# A minibinder against a tryptophan loop of glutathione peroxidase

A tryptophan in a surface loop marked this site on glutathione peroxidase from Rhabditomorpha. Beside it lay a lysine, a phenylalanine and a stretch rich in threonine and serine. All structures and changes in binding described here were computed, and none was measured.

Target sequence: MGGKVGKESNNDDDAMSAHKTIYDFTVKDADGKEVSLSKYKGQVVIVVNVASKCGFTNNHYTELKKLQDKYYDQGLRIAAFPCNQFGGQEPSCEVDIMKFVKETFDYEPDLYAKIDVNGANADPFWTFLKTERGGTLIDAIKWNFTKFLVSRKGHVMKRFAPTTSPMSMTADIEALLEESP

Starting minibinder, 92 residues: QSEDDELAEAEMQYVLAMMAQMAEEVKAEVLAESPSREEADQEFYAEMQDLADEALEDYRELGIFSDEQLEELRSRIDEIIEDGREEIRQAQ

Backbone model:
Amino acid sequence: MGGKVGKESNNDDDAMSAHKTIYDFTVKDADGKEVSLSKYKGQVVIVVNVASKCGFTNNHYTELKKLQDKYYDQGLRIAAFPCNQFGGQEPSCEVDIMKFVKETFDYEPDLYAKIDVNGANADPFWTFLKTERGGTLIDAIKWNFTKFLVSRKGHVMKRFAPTTSPMSMTADIEALLEESP
Amino acid sequence: QSEDDELAEAEMQYVLAMMAQMAEEVKAEVLAESPSREEADQEFYAEMQDLADEALEDYRELGIFSDEQLEELRSRIDEIIEDGREEIRQAQ
């Protein structure tokens, strides 16, 4: 059931006939440097919006670390995007966020710059994710720790609610890891 | 078989704990941001129902729970939501 193409505010009309993947997007890493998401070609990626002061934080980072430890050598990567839009629970700058995650969880996901995921200033990559895999009633991101699972070819395969455990995603992750790059 | 039942029960306990935590987070937000207890109650209910629907759809697709277990999960989430609504209404 392919064929749905997300459009962004940048007037990319030439993309109307093409299927986009995450590889068509550039984001900023935690140091403010531009990074093409094509760096993930051939890898399965969990994309997640994160917050340091959420009740979900400890459980999610603990389980995301477990998934990374188990599957990293098989090609799993985790792209974490800090977001302050839910309860104001990510107020710190990216340097302090990186330090918090490293020191508290002994964990180093691919941490990107803080972004908005909803509203007029939403990051174009997150608008794309929502268009590819919307929620049950509305496409908006509903809270911290919404997860998207991306195939080795850059296609957004599934969206998981904040309350859905990262470890419950294991079967879907393994199925995607078994696909050829 | 009993291994699958143990896994489903553990995941049920996890999801309910996370929904209870979500209810606390959303309650704090609506009480801080809404102009009245009545509006806080309505916003809490709407947001929690939307989150519950999304979680249930996830677990339906994951196949971890039977239909009976999914009905149990919905029922227990509804209890969490109603408890939170009562707390919001009684905070005044």

Binder helix 1 ran past the target's Ser165, Phe56 and Trp143, while helix 2 returned from Lys142 toward Thr164 and Ser168. Each trial made one or two swaps in the parent, meaning the best binder so far.

## The serine edge and the approach to Trp143

Trial 1 combined Glu11Asp in helix 1 with Leu62Glu in helix 2. Glu11 had hydrogen-bonded to target Ser165, and Leu62 had rested against target Ser168. The variant scored below the parent and could not be placed confidently. The shorter aspartate may have fallen short of the serine, though either swap could have been responsible.

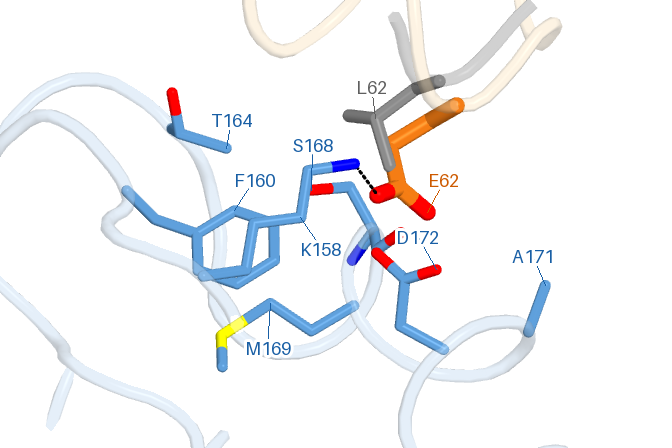
Leu62Glu near target Thr164 and Ser168, with the old side chain gray, the new one orange and target residues blue. In every panel, a dashed line is a polar contact in that particular model; a bond that most other predictions lack is treated as absent in the text.

In trial 2, Tyr59Glu accompanied Leu62Ile. On helix 2, Tyr59 had touched target Thr164 and hydrogen-bonded to the Ser165 backbone, near Leu62's contact with Ser168. The pair was predicted to impair binding. Neither new residue kept a steady contact, and binder Glu11 lost its hydrogen bond, suggesting that this whole edge had loosened.

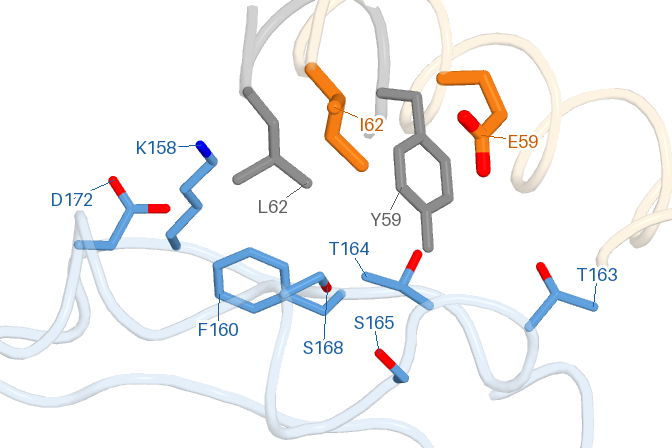
Tyr59Glu and Leu62Ile beside target Thr164, Ser165 and Ser168.

Trial 3 made Glu11Asn, at the partner of target Ser165, and Glu25Ala. From helix 1, Glu25 had lain against target Trp143 and hydrogen-bonded to Gln89 and the Gly55 backbone. Affinity was expected to fall sharply. No reliable pose emerged, but alanine could not have supplied those side-chain hydrogen bonds.

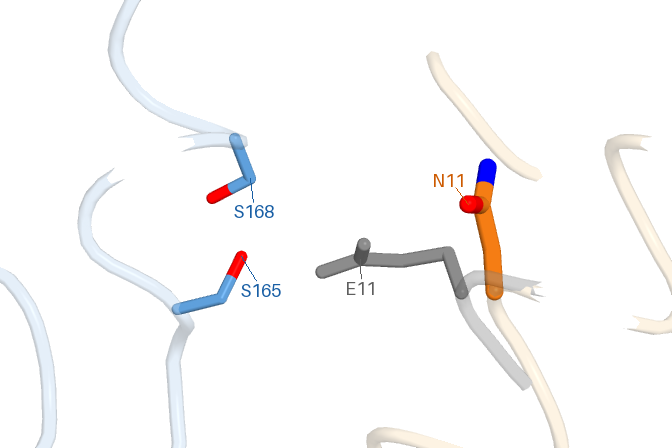
Glu11Asn laid onto the parent's pose, near target Ser165 and Ser168.

Glu25Ile and Tyr59Ser, in trial 4, changed the residues that met target Trp143 and Gln89 at one end and Thr164 and Ser165 at the other. The design scored far below the parent, and its placement was uncertain. Isoleucine's lack of a polar tip and serine's short reach may have weakened both ends together.

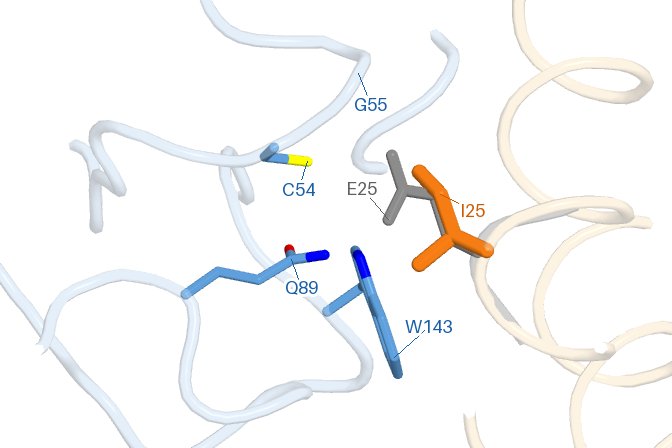
Glu25Ile laid onto the parent's pose, among target Gly55, Gln89 and Trp143.

Trial 5 tested Glu11Phe alone, replacing the carboxylate that had bonded to target Ser165. It was predicted to diminish binding greatly and gave no dependable pose. The ring could not replace that hydrogen bond, and the result suggested that the earlier swaps at position 11 had carried a cost too.

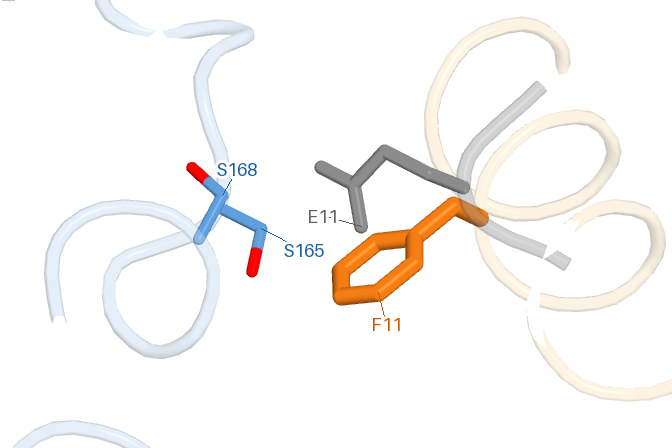
Glu11Phe beside target Ser165 and Ser168.

## Along the threonine loop and around Phe56

Trial 6 paired Ala55Leu with Tyr59Asp on helix 2. Ala55 had only grazed target Ala161, Thr163 and Thr164, while Tyr59 had engaged Thr164 and Ser165. The pair was expected to reduce affinity substantially. With no trustworthy pose, crowding by leucine and loss of the tyrosine ring both remained plausible causes.

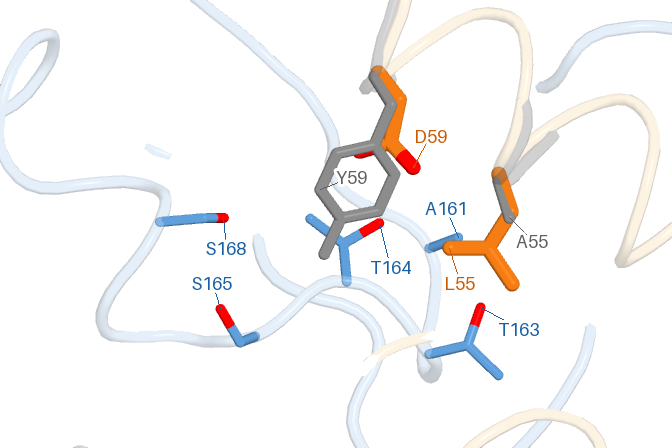
Ala55Leu and Tyr59Asp laid onto the parent's pose, along target Ala161, Thr163, Thr164 and Ser165.

Ala55Leu returned at the same lightly touching position in trial 7, with Met18Phe in helix 1. Met18 had nestled against target Phe56 and Thr163. This variant scored far below the parent and had no settled placement. A rigid ring may have fitted less well than flexible methionine, although leucine alone might have explained the loss.

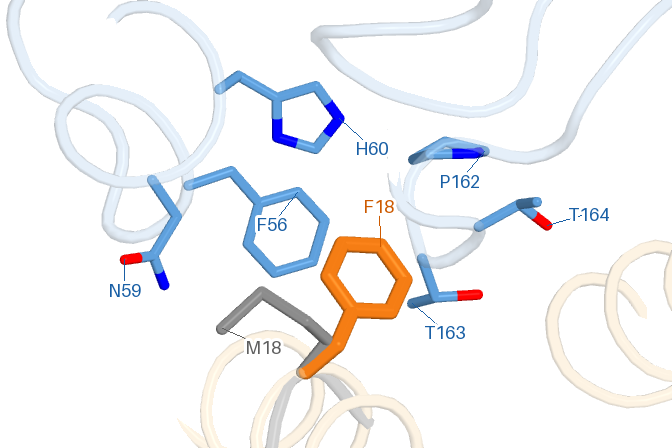
Met18Phe laid onto the parent's pose, near target Phe56, Pro162 and Thr163.

Trial 8 made Val26Ala and Glu29Asp in helix 1. Val26 had lacked a steady target contact, whereas Glu29 had leaned on target Trp143. The swaps were predicted to impair binding. The pose was uncertain, but shortening both side chains may have left the tryptophan less covered.

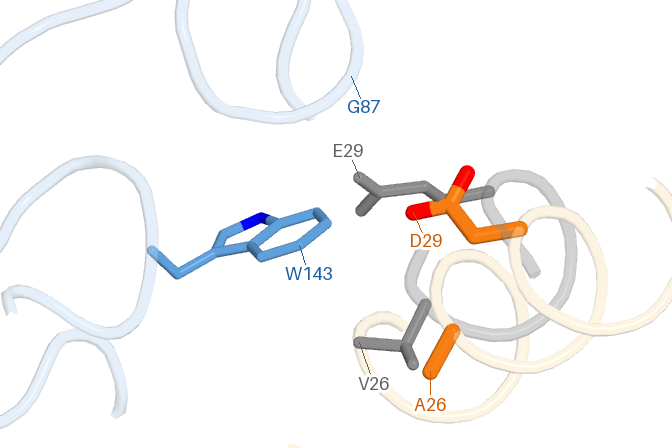
Val26Ala and Glu29Asp near target Gly87 and Trp143.

In trial 9, Glu25Asp altered the partner of target Gly55, Gln89 and Trp143, and Asp58Trp altered helix 2. Asp58 had touched target Phe160 and hydrogen-bonded to Thr164 and the Ala161 backbone. Predicted binding diminished steeply, with no convincing pose. Both sets of hydrogen bonds probably depended on side chains of the original length and shape.

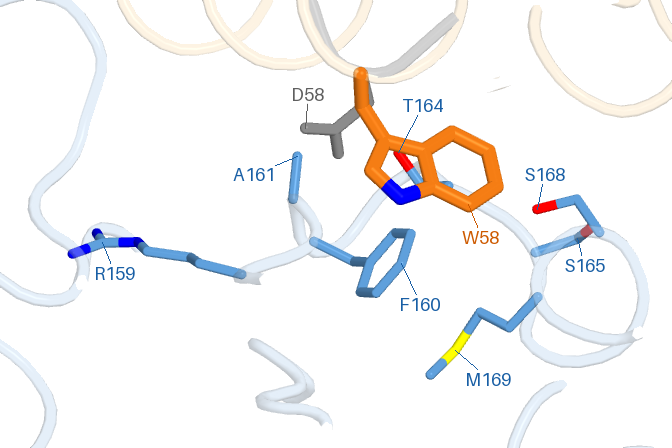
Asp58Trp laid onto the parent's pose, against target Phe160, Ala161 and Thr164.

Trial 10 joined Glu11Gly, at the contact with target Ser165, to Met18Ile, at the contact with Phe56 and Thr163. It scored far below the parent and could not be positioned reliably. Glycine removed a hydrogen-bonding side chain and may have destabilized the helix, while isoleucine lacked methionine's reach. The starting design remained the parent.

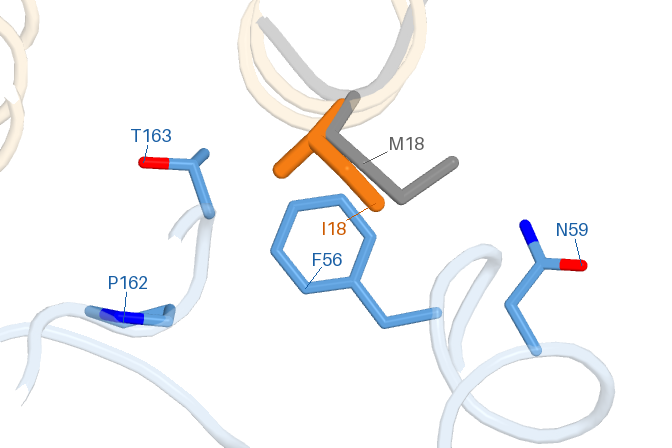
Met18Ile laid onto the parent's pose, near target Phe56, Pro162 and Thr163.

## Helix 2 across Lys142 and Thr163

Trial 11 introduced Glu47Trp at a helix 2 position with no steady hold on the target. The swap was predicted to improve binding and was carried forward. Trp47 lay against target Trp143 and hydrogen-bonded to the Lys142 backbone. Its indole likely suited this loop by offering both a broad aromatic face and a hydrogen-bond donor.

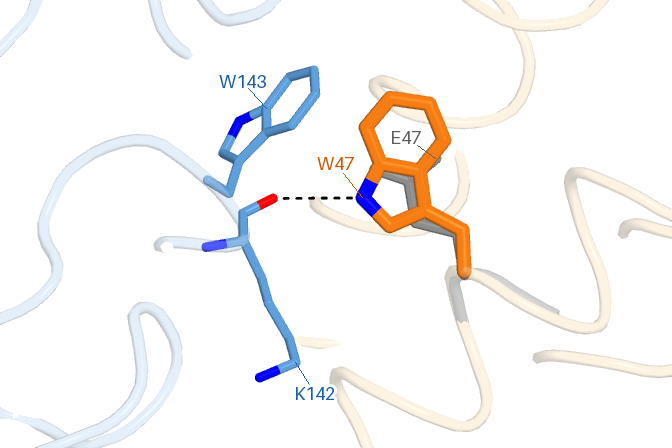
Glu47Trp beside target Lys142 and Trp143.

Trial 12 combined Tyr14Ile in helix 1 with Leu51Glu in helix 2. Tyr14 had touched target Ser165, and Leu51 had touched Lys142 and Pro162. The pair was expected to reduce affinity. Ile14 only brushed target Asn59, while Glu51 added a salt bridge to Lys142 and hydrogen bonds to Thr163. Those bonds may not have repaid the cost of partly burying a charge or losing an aromatic ring.

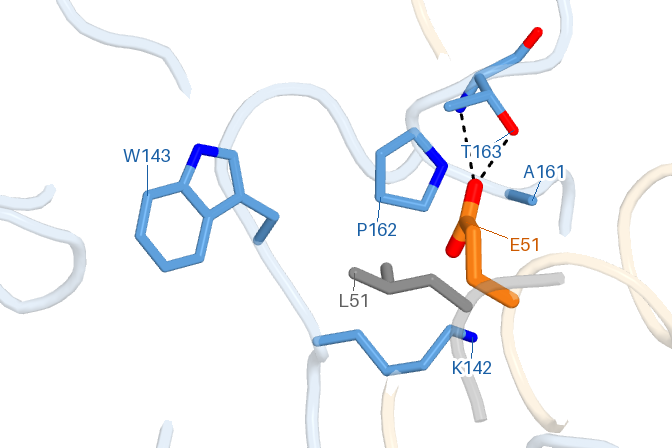
Leu51Glu among target Lys142, Pro162 and Thr163.

In trial 13, Ala55Thr changed the residue skimming target Ala161, Thr163 and Thr164, and Leu62Asn changed the one against Ser168. The design scored far above the parent, and both swaps were kept. Thr55 contacted and hydrogen-bonded to target Thr163, while Asn62 barely reached Ser168. Binder Tyr59 gained contact with target Ser168, and binder Met22 lost Pro162. A small polar group plausibly fitted position 55 where leucine had been too bulky, but neither swap was tested alone.

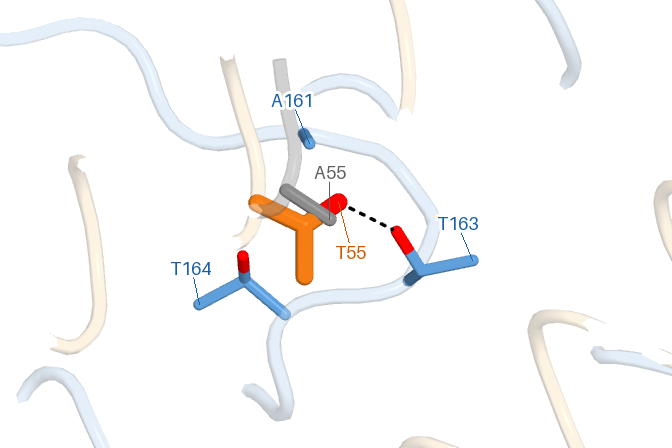
Ala55Thr facing target Ala161, Thr163 and Thr164.

Trial 14 made Met18Arg, at the contact with target Phe56 and Thr163, and Asp50Phe in helix 2. Asp50 had formed a salt bridge with target Lys142 and a hydrogen bond to the Leu137 backbone. The swaps were predicted to impair binding severely. Arg18 kept methionine's neighbors and Phe50 still touched Lys142, but Asp50's polar bonds vanished, as did binder Glu54's salt bridge to that lysine. Leaving the lysine without these acidic partners was a likely cost, possibly compounded by a new charge beside Phe56.

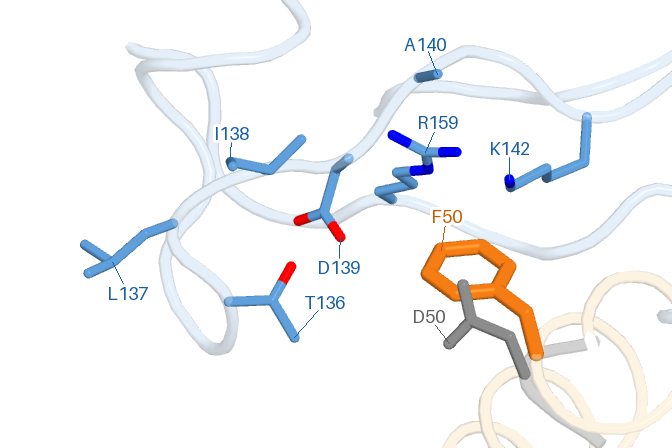
Asp50Phe near target Leu137, Ile138 and Lys142.

## From the Phe56 patch to Ser168

Trial 15 brought Tyr14Phe and Met22Ile to helix 1. Tyr14 had by then contacted target Asn59 and Ser165, and Met22 had touched Phe56 and Trp143. The pair was predicted to boost binding and entered the parent. Phe14 added target Phe56 and His60, while Ile22 kept only Trp143. Binder Ala17 gained target Phe56, and Met18 gained His60 and Pro162, although helix 2 lost some packing, including that of Trp47 on Trp143. Removing the hydroxyl may have let helix 1 settle closer to Phe56, but the two swaps' effects could not be separated.

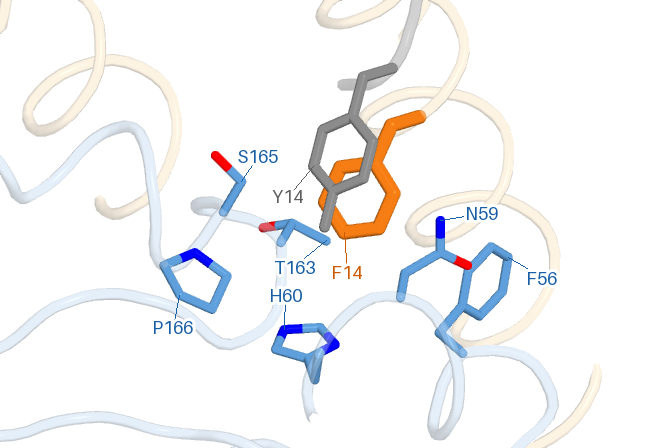
Tyr14Phe among target Phe56, Asn59, His60 and Ser165.

Val15Thr, in trial 16, changed a helix 1 residue that had just grazed target Thr163. It scored below the parent. Thr15 hydrogen-bonded to the Thr163 backbone and binder Asn62 gained bonds to target Ser168, while binder Val26 lost a contact it had acquired with Trp143. These contacts did not clearly explain the decline.

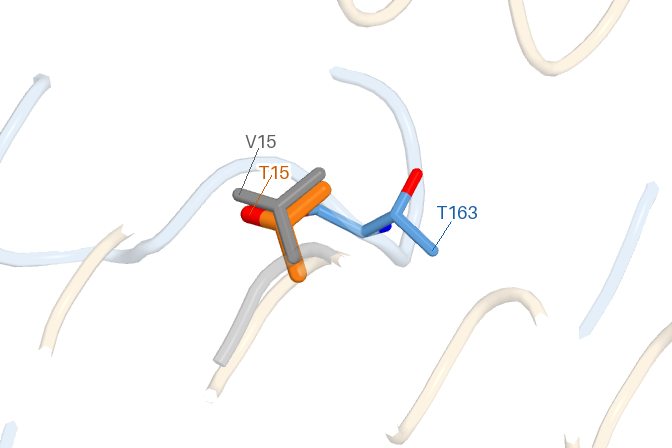
Val15Thr beside target Thr163.

Trial 17 paired Met19Glu with Tyr59Trp. Met19, in helix 1, had rested on target Thr163, and Tyr59 had held Thr164 and the Ser165 backbone. The swaps were expected to reduce affinity greatly. Glu19 still touched Thr163, and Trp59 bonded to the Thr163 backbone instead while contacting Thr164, Ser165 and Ser168. Binder Glu11 lost its hydrogen bond, and binder Met18 and Ile64 lost target His60 and Ser168, respectively. The larger ring may have displaced its neighbors, or the new charge may have been poorly accommodated.

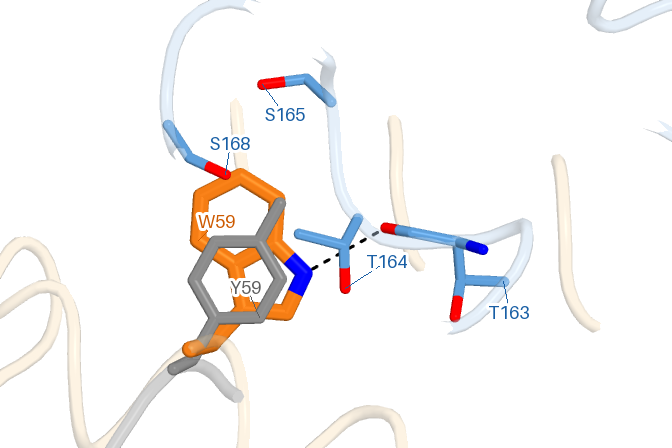
Tyr59Trp along target Thr163, Thr164, Ser165 and Ser168.

Trial 18 combined Gln21Gly with Asn62Glu. Gln21, in helix 1, had lain against target Phe56, and Asn62 had lightly touched Ser168. The pair was predicted to diminish binding. Glu62 made fuller contact with Ser168 and binder Glu54 regained packing against target Lys142, but Gly21 had no steady contact. Uncovering Phe56 and making the helix more flexible may have outweighed those gains.

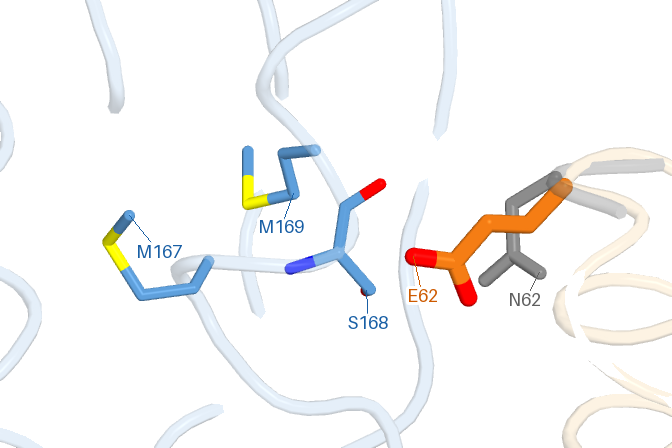
Asn62Glu near target Met167, Ser168 and Met169.

## The interface as a whole

The best design came from trial 15 and carried Tyr14Phe, Met22Ile, Glu47Trp, Ala55Thr and Leu62Asn. It scored far above the starting design, and its interface was predicted with confidence.

Final sequence: QSEDDELAEAEMQFVLAMMAQIAEEVKAEVLAESPSREEADQEFYAWMQDLADETLEDYRENGIFSDEQLEELRSRIDEIIEDGREEIRQAQ

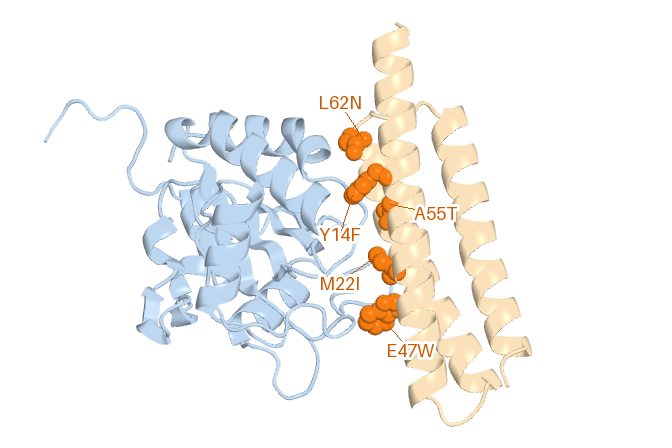
The final complex, with the target pale blue, the binder pale orange and side chains that differ from the start as orange spheres.

On helix 1, the predictions favored nonpolar cover for the target's Phe56, His60 and Thr163, supplied by phenylalanine at binder position 14 and flexible methionines at 18 and 19, with Gln21 alongside. They favored long glutamates on either side, Glu11 for target Ser165 and Glu25 for Gln89 and Trp143.

On helix 2, they favored tryptophan at 47 against the target's Lys142 loop, nonpolar Leu51, and acids at 50 and 54 to pair with that lysine. The target's threonine loop was best matched by a small hydroxyl-bearing residue at binder position 55, aspartate at 58 and tyrosine at 59.

Designs fared worse in the predictions when they shortened the anchoring glutamates, put large side chains at 55 or 58, replaced Tyr59, charged positions 18, 19 or 51, or placed glycine in helix 1. Most of those warnings came from paired swaps and so remained tentative. Overall, the predictions favored preserving the existing anchors, since a new hydrogen bond was no guarantee of a gain.